The target was the gliding motility lipoprotein GldH from Porphyromonas sp.

Target sequence: MTFLSACQFLGSSATSWTMIEVDAQTFAQGKKISELILVEQGHRSYKIDLLVLHNNDTEQMSAKLDLAVESIQGKEIYHTTVPIVFAEKPGLWQKFGLVSHEVNVRLANPIYIDNPGLYRFSFAQSKAKGIQGITLIGFKLQE

Starting minibinder sequence: SLDRMIEIIIANLLALGPDNPRARATAARGREVVRRGESPAAKRQMIRELLAMTEQVWQEKQAQ

The predicted pose of the binder on its target:
Amino acid sequence: MTFLSACQFLGSSATSWTMIEVDAQTFAQGKKISELILVEQGHRSYKIDLLVLHNNDTEQMSAKLDLAVESIQGKEIYHTTVPIVFAEKPGLWQKFGLVSHEVNVRLANPIYIDNPGLYRFSFAQSKAKGIQGITLIGFKLQE
Amino acid sequence: SLDRMIEIIIANLLALGPDNPRARATAARGREVVRRGESPAAKRQMIRELLAMTEQVWQEKQAQ
């Protein structure tokens, strides 16, 4: 679901951030989350930037996130596994302070989009181990 | 442009659910918004509605 929180976005422009609010419990249990993205310009490769927010329940030092992209015809056109390194420190939750921590990743492999149209970007945990405490996943396509 | 975005989304929505009556109705409203030259705010709202309908139709197809 594209949400118009503080940022205006839209899931409509390849150069804007798309932000997906994540239910940390169901995501940790393996639920896929996804968003429809309009790609206006075809015949292009796009780099992908990923933003992950997590809370203090995250105990892992690292995890792996699967990203898959489908066309409107249901064809998977891109799939990758993204290593995420958390920088957390449990001490933060002890002070009534910030409960949200940010990790930024540039994916190693760009995505090639041949045709303009709608694409579904889907994220899930990569293996059986749940990734605890994820509360938001954002991404941006960049030429 | 907002008009091009609306047109691309309509094409994808109708390709996904050509016989879905709600998809067809939403697409028709989107074509009218473009044809009448409605405000940018109205066009952005139409885009949101078109994407929501596309999501609904897509999920319905995957449940089959």

All structures and effects on binding described here were computed, and are plausible estimates rather than measurements.

The first mutant was S1D+R4L+M5L. At the binder's N-terminus, Ser1 had grazed the target's Glu40, Arg4 had hydrogen-bonded to that residue's backbone, and Met5 had rested against Leu38 and Glu40. The mutant ranked far worse and could not be placed reliably on the target. Losing the arginine's hydrogen bond and bringing an aspartate near a glutamate were both plausible causes, though the three changes could not be separated.

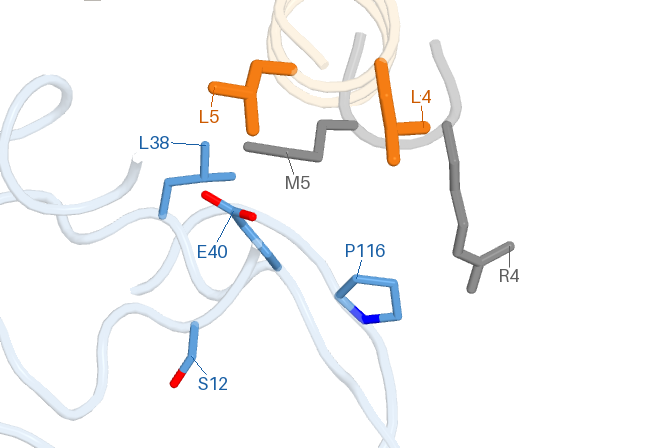
R4L and M5L near the target's Leu38, Glu40 and Pro116, with old side chains in gray, new ones in orange and target residues in blue. Throughout, dashed lines are the polar contacts of just the one model drawn; the description keeps to bonds found in a majority of the models.

I9V+L16R+T54V altered three nonpolar contacts. In the binder's first helix, Ile9 had touched the target's Leu38 and Leu118, and Leu16 its Ile72; in the third helix, Thr54 had touched Leu36 and Leu118. Predicted binding was much worse. Arg16 kept the Ile72 contact and hydrogen-bonded to the backbone of Ile72 and Gln73, but Val9 lost Leu118 and Val54 lost Leu36. The new polar bonds apparently did not make up for thinner coverage of the leucines.

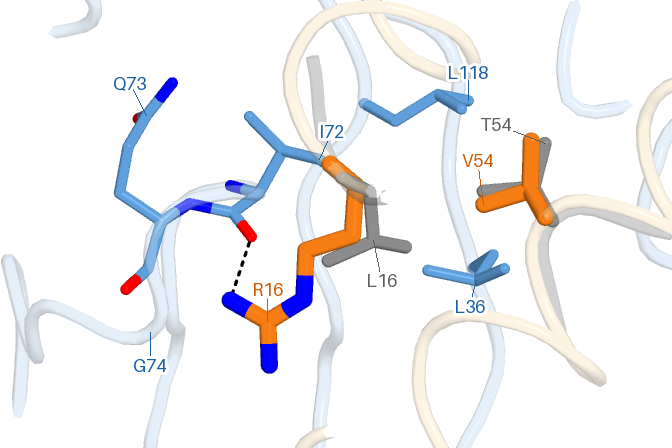
T54V and L16R beside the target's Leu36, Ile72, Gln73 and Leu118.

The single change L51W enlarged a third-helix leucine that had lain against the target's Leu118. The modelled interface deteriorated sharply, and no dependable binding arrangement emerged. The rigid indole was probably too bulky for a spot where both binder helices converged on one target side chain.

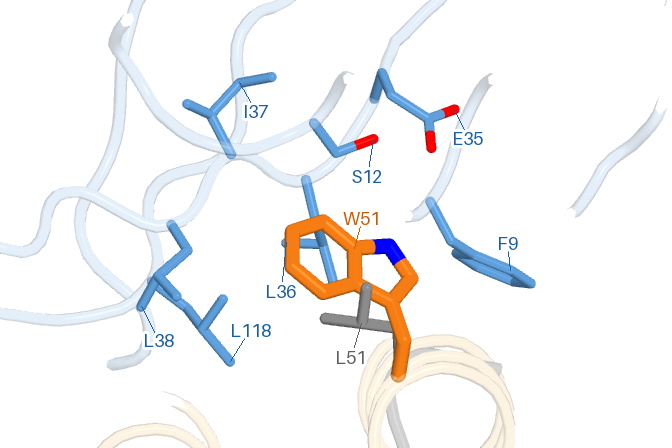
L51W among the target's Phe9, Leu36, Leu38 and Leu118.

In I8L+T54L+E55D, the binder gave up Ile8, which had touched the target's Leu38 and Pro116, Thr54, which had met Leu36 and Leu118, and Glu55, which had formed a salt bridge with Arg120. It was a far poorer predicted binder, with an uncertain position on the target. Aspartate may have been too short to reach Arg120, or leucine too large at position 54.

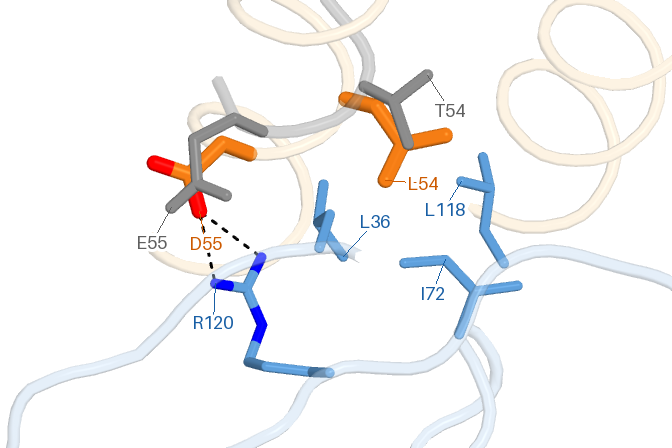
T54L and E55D with the target's Leu36, Leu118 and Arg120.

N12V replaced a first-helix asparagine that had sat against the target's Ile72, Gly117 and Leu118 and hydrogen-bonded to the Leu118 backbone. This mutant ranked much worse, and the prediction did not settle on a complex. Valine has no side-chain donor or acceptor, so it would presumably have covered a backbone polar group without giving it a partner.

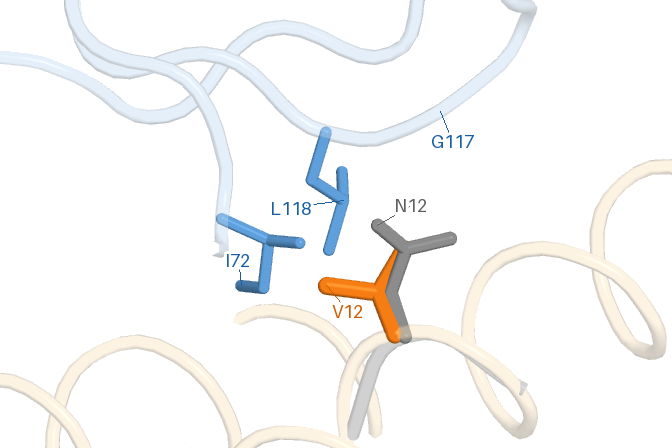
N12V, superimposed on the earlier design's pose, near the target's Ile72, Gly117 and Leu118.

R4F+M5R+N12M changed the binder's Arg4 and Asn12, which had bonded to the target backbone at Glu40 and Leu118 respectively, and Met5, which had lain on Leu38 and Glu40. It was predicted to bind far worse and had no trustworthy placement. Neither phenylalanine nor methionine could be expected to replace those hydrogen bonds, and their loss may have masked any effect of Arg5.

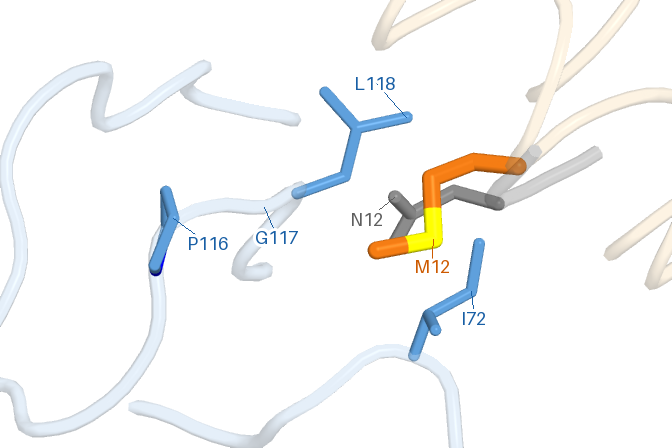
N12M facing the target's Ile72, Pro116, Gly117 and Leu118.

M5K+I8L+M53R replaced Met5, the binder's contact with the target's Leu38 and Glu40, Ile8, its contact with Leu38 and Pro116, and Met53, which had not consistently reached the target. The modelled interface improved, and all three changes were carried forward. Lys5 kept both of the methionine's contacts, Leu8 touched Leu38 and Glu40, and Arg53 stayed off the interface. Lysine plausibly suited its site by offering a hydrocarbon stem to the leucine and a positive charge near the glutamate, although no salt bridge appeared and no single change could be credited.

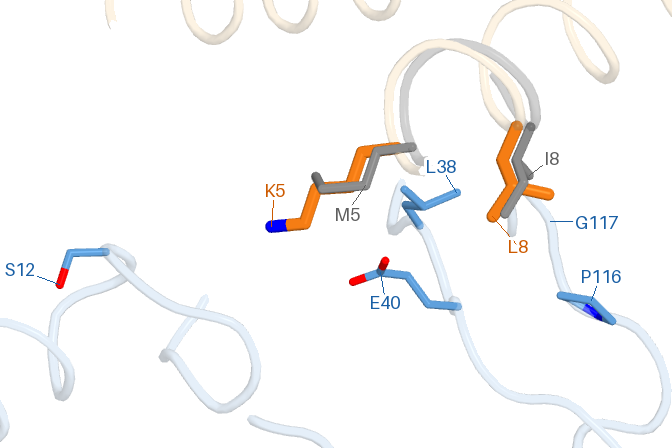
I8L and M5K alongside the target's Leu38, Glu40, Pro116 and Gly117.

On this new background came K5M+N12S+T54N. The binder's Lys5 had touched the target's Leu38 and Glu40, Asn12 had touched Gly117 and bonded to Leu118, and Thr54 had touched Leu36 and Leu118. The mutant ranked far below the best design so far. Ser12 kept the backbone hydrogen bond, and Met5 and the binder's Ile47 reached the target's Phe9. However, Asn54 lost Leu36, and the binder's Trp58 lost Leu36, Glu70 and Ser71. A polar amide beside the leucines may have loosened the third helix, and removing the lysine's charge may also have mattered.

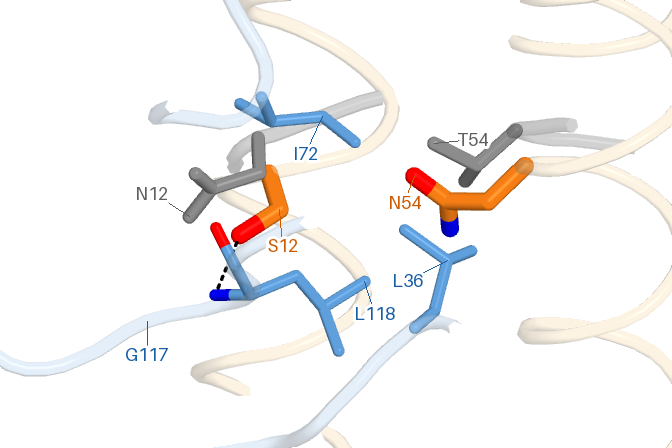
N12S and T54N near the target's Leu36, Ile72, Gly117 and Leu118.

R4F+L8V+W58D removed the binder's Arg4, bonded to the target's Glu40 backbone, and shortened Leu8, which had touched Leu38 and Glu40. It also replaced Trp58, which had spanned Leu36, Glu70, Ser71, Ile72 and Arg120. Predicted binding fell steeply, and the complex could not be modelled with confidence. A small, charged aspartate was unlikely to cover the tryptophan's broad patch, though the other changes may have contributed.

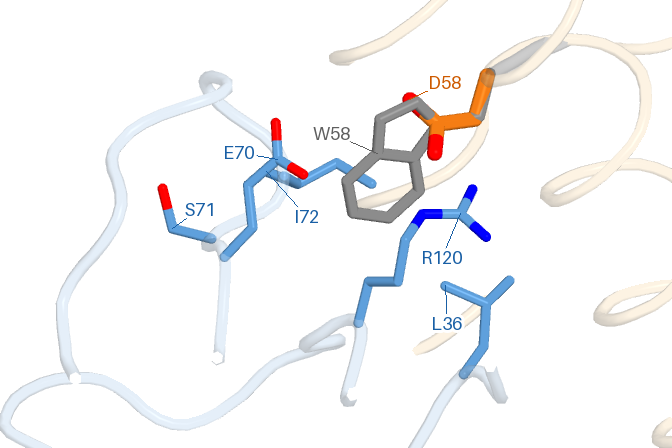
W58D, superimposed on the earlier design's pose, with the target's Leu36, Glu70, Ser71, Ile72 and Arg120.

I9F put an aromatic ring in place of the binder's Ile9, which had bridged the target's Leu38 and Leu118. The result was a much poorer predicted binder. The phenylalanine still touched both leucines, but the binder's Leu51 and Thr54 no longer reached Leu118. The ring probably wedged the third helix away, so that extra bulk at one position cost contacts at others.

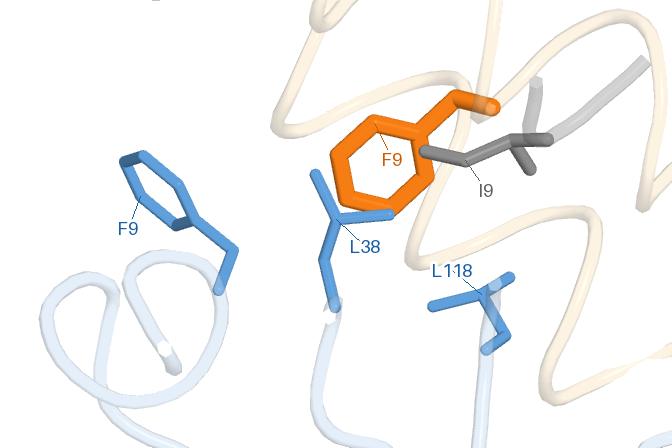
I9F with the target's Phe9, Leu38 and Leu118.

N12I+E55Y+W58P changed the binder's Asn12, bonded to the target's Leu118 backbone, Glu55, paired with Arg120, and Trp58, spread between Leu36 and the Ile72 loop. It ranked far worse, and its binding mode remained unresolved. Any of the three could have been responsible: isoleucine cannot form the side-chain hydrogen bond, tyrosine lacks the charge, and proline tends to break a helix.

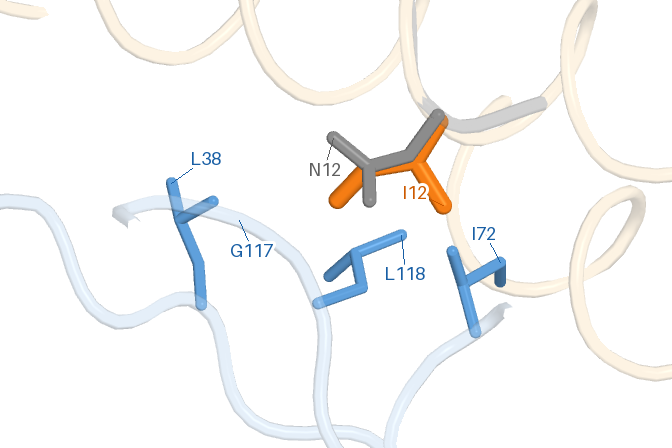
N12I, superimposed on the earlier design's pose, near the target's Leu38, Ile72, Gly117 and Leu118.

N12S was then made alone, replacing the binder's asparagine that had touched the target's Gly117 and Leu118 and bonded to the latter's backbone. This mutant was predicted to bind better and became the best design so far. Ser12 preserved the hydrogen bond and lay against Ile72 and Leu118, while the binder's Trp58 lost its Glu70 contact. The small hydroxyl seemingly satisfied the backbone with less crowding. The result also suggested that K5M, T54N or both had caused the decline of K5M+N12S+T54N.

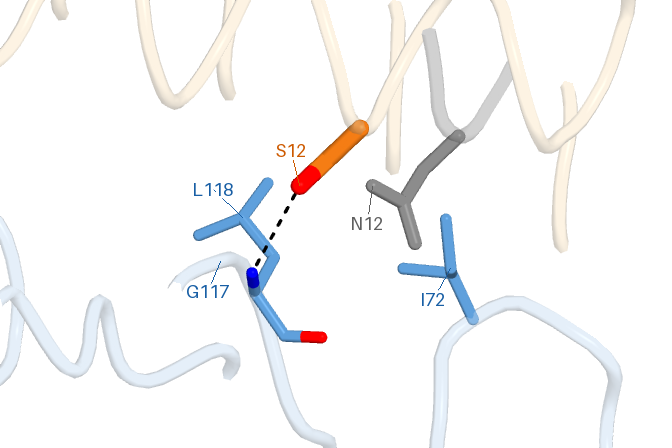
N12S next to the target's Ile72, Gly117 and Leu118.

In K5A+L8I+A52Q, the binder's Lys5 had touched the target's Leu38 and Glu40, Leu8 had touched those residues and Pro116, and Ala52 had lacked a regular partner. The modelled interface deteriorated greatly. Ala5 only brushed Leu38, whereas Ile8 kept the leucine's contacts and added Gly117. The binder's Arg48 met the target's Leu4, which Gln52 also grazed. Loss of the long, charged side chain at position 5 was the most evident cost, but was not tested alone.

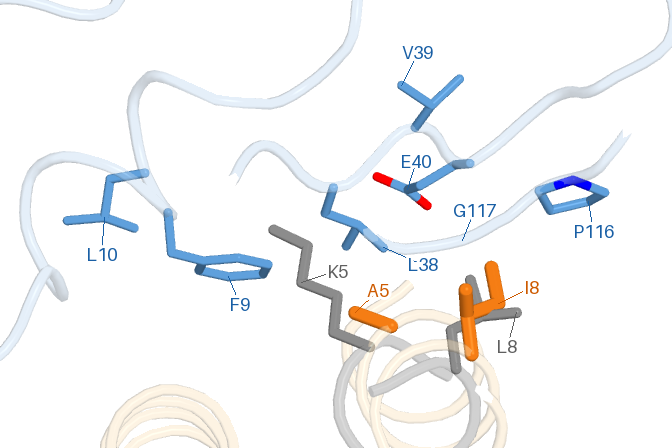
L8I and K5A among the target's Leu38, Glu40, Pro116 and Gly117.

K5R+S12N+T54A replaced the binder's Lys5, lying on the target's Leu38 and Glu40, Ser12, touching Ile72 and bonded to Leu118, and Thr54, lying on Leu36 and Leu118. Its ranking was essentially unchanged, and it was not adopted. Arg5 added a salt bridge to Glu40 and Asn12 kept the backbone bond, but Ala54 made only slight contact with the leucines and the binder's Leu8 lost Glu40. Gains and losses may have cancelled. A small residue at position 54 was tolerated, at least in this combination.

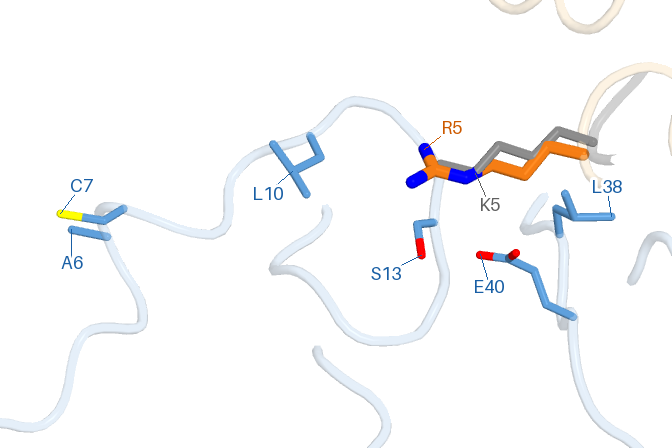
K5R near the target's Leu10, Leu38 and Glu40.

W58D was also made singly, removing the binder's tryptophan from the target's Leu36, Ser71, Ile72 and Arg120. It was predicted to bind much worse. Asp58 formed a salt bridge with Arg120 but kept none of the other contacts. An ion pair, likely exposed to water, appeared to be a poor substitute for the broad surface of the indole.

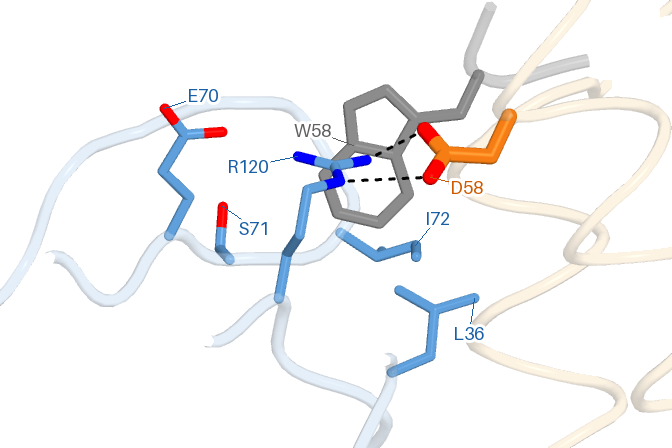
W58D with the target's Leu36, Glu70, Ser71, Ile72 and Arg120.

L2N+K5R+L8I changed the binder's Leu2, which had made no regular target contact, Lys5, which had touched the target's Leu38 and Glu40, and Leu8, which had touched both and Pro116. This mutant ranked worse. Arg5 formed a salt bridge with Glu40 and Ile8 added Gly117, while the binder's Trp58 lost Ser71. These contacts did not clearly explain the decline, though asparagine and isoleucine both favor helices less than leucine does.

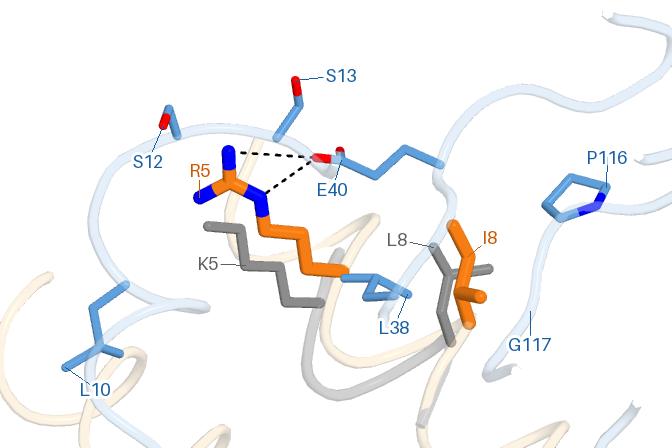
K5R and L8I beside the target's Leu38, Glu40, Pro116 and Gly117.

K5R+S12N+N20H replaced the binder's Lys5, against the target's Leu38 and Glu40, Ser12, against Ile72 and bonded to Leu118, and Asn20, a loop residue without a consistent target contact. It was a poorer predicted binder. Arg5 again paired with Glu40, Asn12 retained the hydrogen bond, and His20 stayed off the interface. Reversing the favorable serine substitution may have contributed, but the contacts did not show why this mutant fared worse than K5R+S12N+T54A.

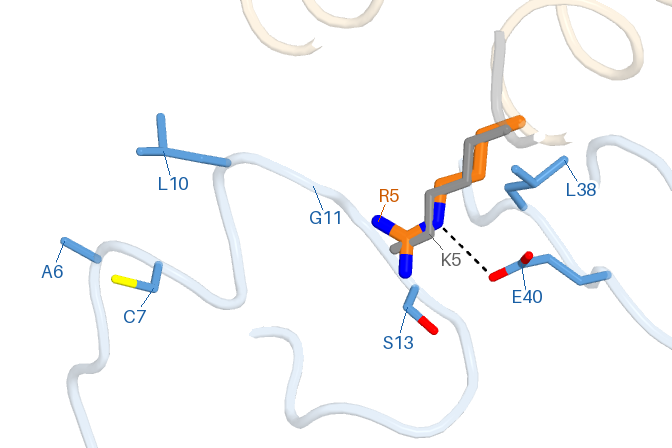
K5R with the target's Leu10, Leu38 and Glu40.

The best design overall was M5K+I8L+N12S+M53R, which ranked far better than the starting design and had a confidently predicted interface.

Final sequence: SLDRKIELIIASLLALGPDNPRARATAARGREVVRRGESPAAKRQMIRELLARTEQVWQEKQAQ

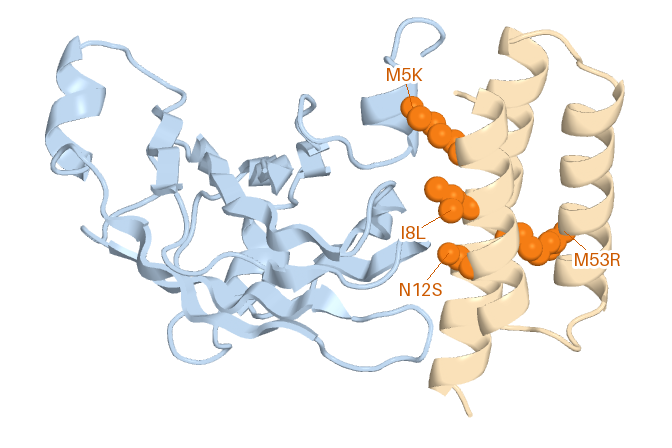
The whole final complex, with the target in pale blue, the binder in pale orange and the side chains that differ from the start as orange spheres.

The predictions favored two binder helices fitted closely over the target's strand residues Leu36, Leu38 and Leu118. Medium-sized aliphatic side chains suited this surface, with leucine at binder positions 8 and 51 and isoleucine at 9, while aromatic replacements at 9 and 51 were strongly disfavored. Position 54 appeared to suit threonine or alanine, although its substitutions were made only in combination. Binder position 12 favored a small polar residue able to hydrogen-bond to the Leu118 backbone: serine was preferred to asparagine, and every mutant with a nonpolar residue there ranked far worse. Position 58 favored tryptophan's broad ring across the target's Leu36, Ser71, Ile72 and Arg120.

Around this core, the preferred design placed Arg4 and a long, positively charged Lys5 by the target's Glu40, Glu55 opposite Arg120, and Leu16 on Ile72, while Ile47, Arg48 and Leu51 reached the target's helical Phe9 and Leu10. The individual contributions of most of these contacts remained uncertain, and an added salt bridge did not ensure a better ranking. Above all, the predictions argued against crowding the central leucines, leaving the Leu118 backbone without a partner, or trading broad nonpolar contact for an isolated polar bond.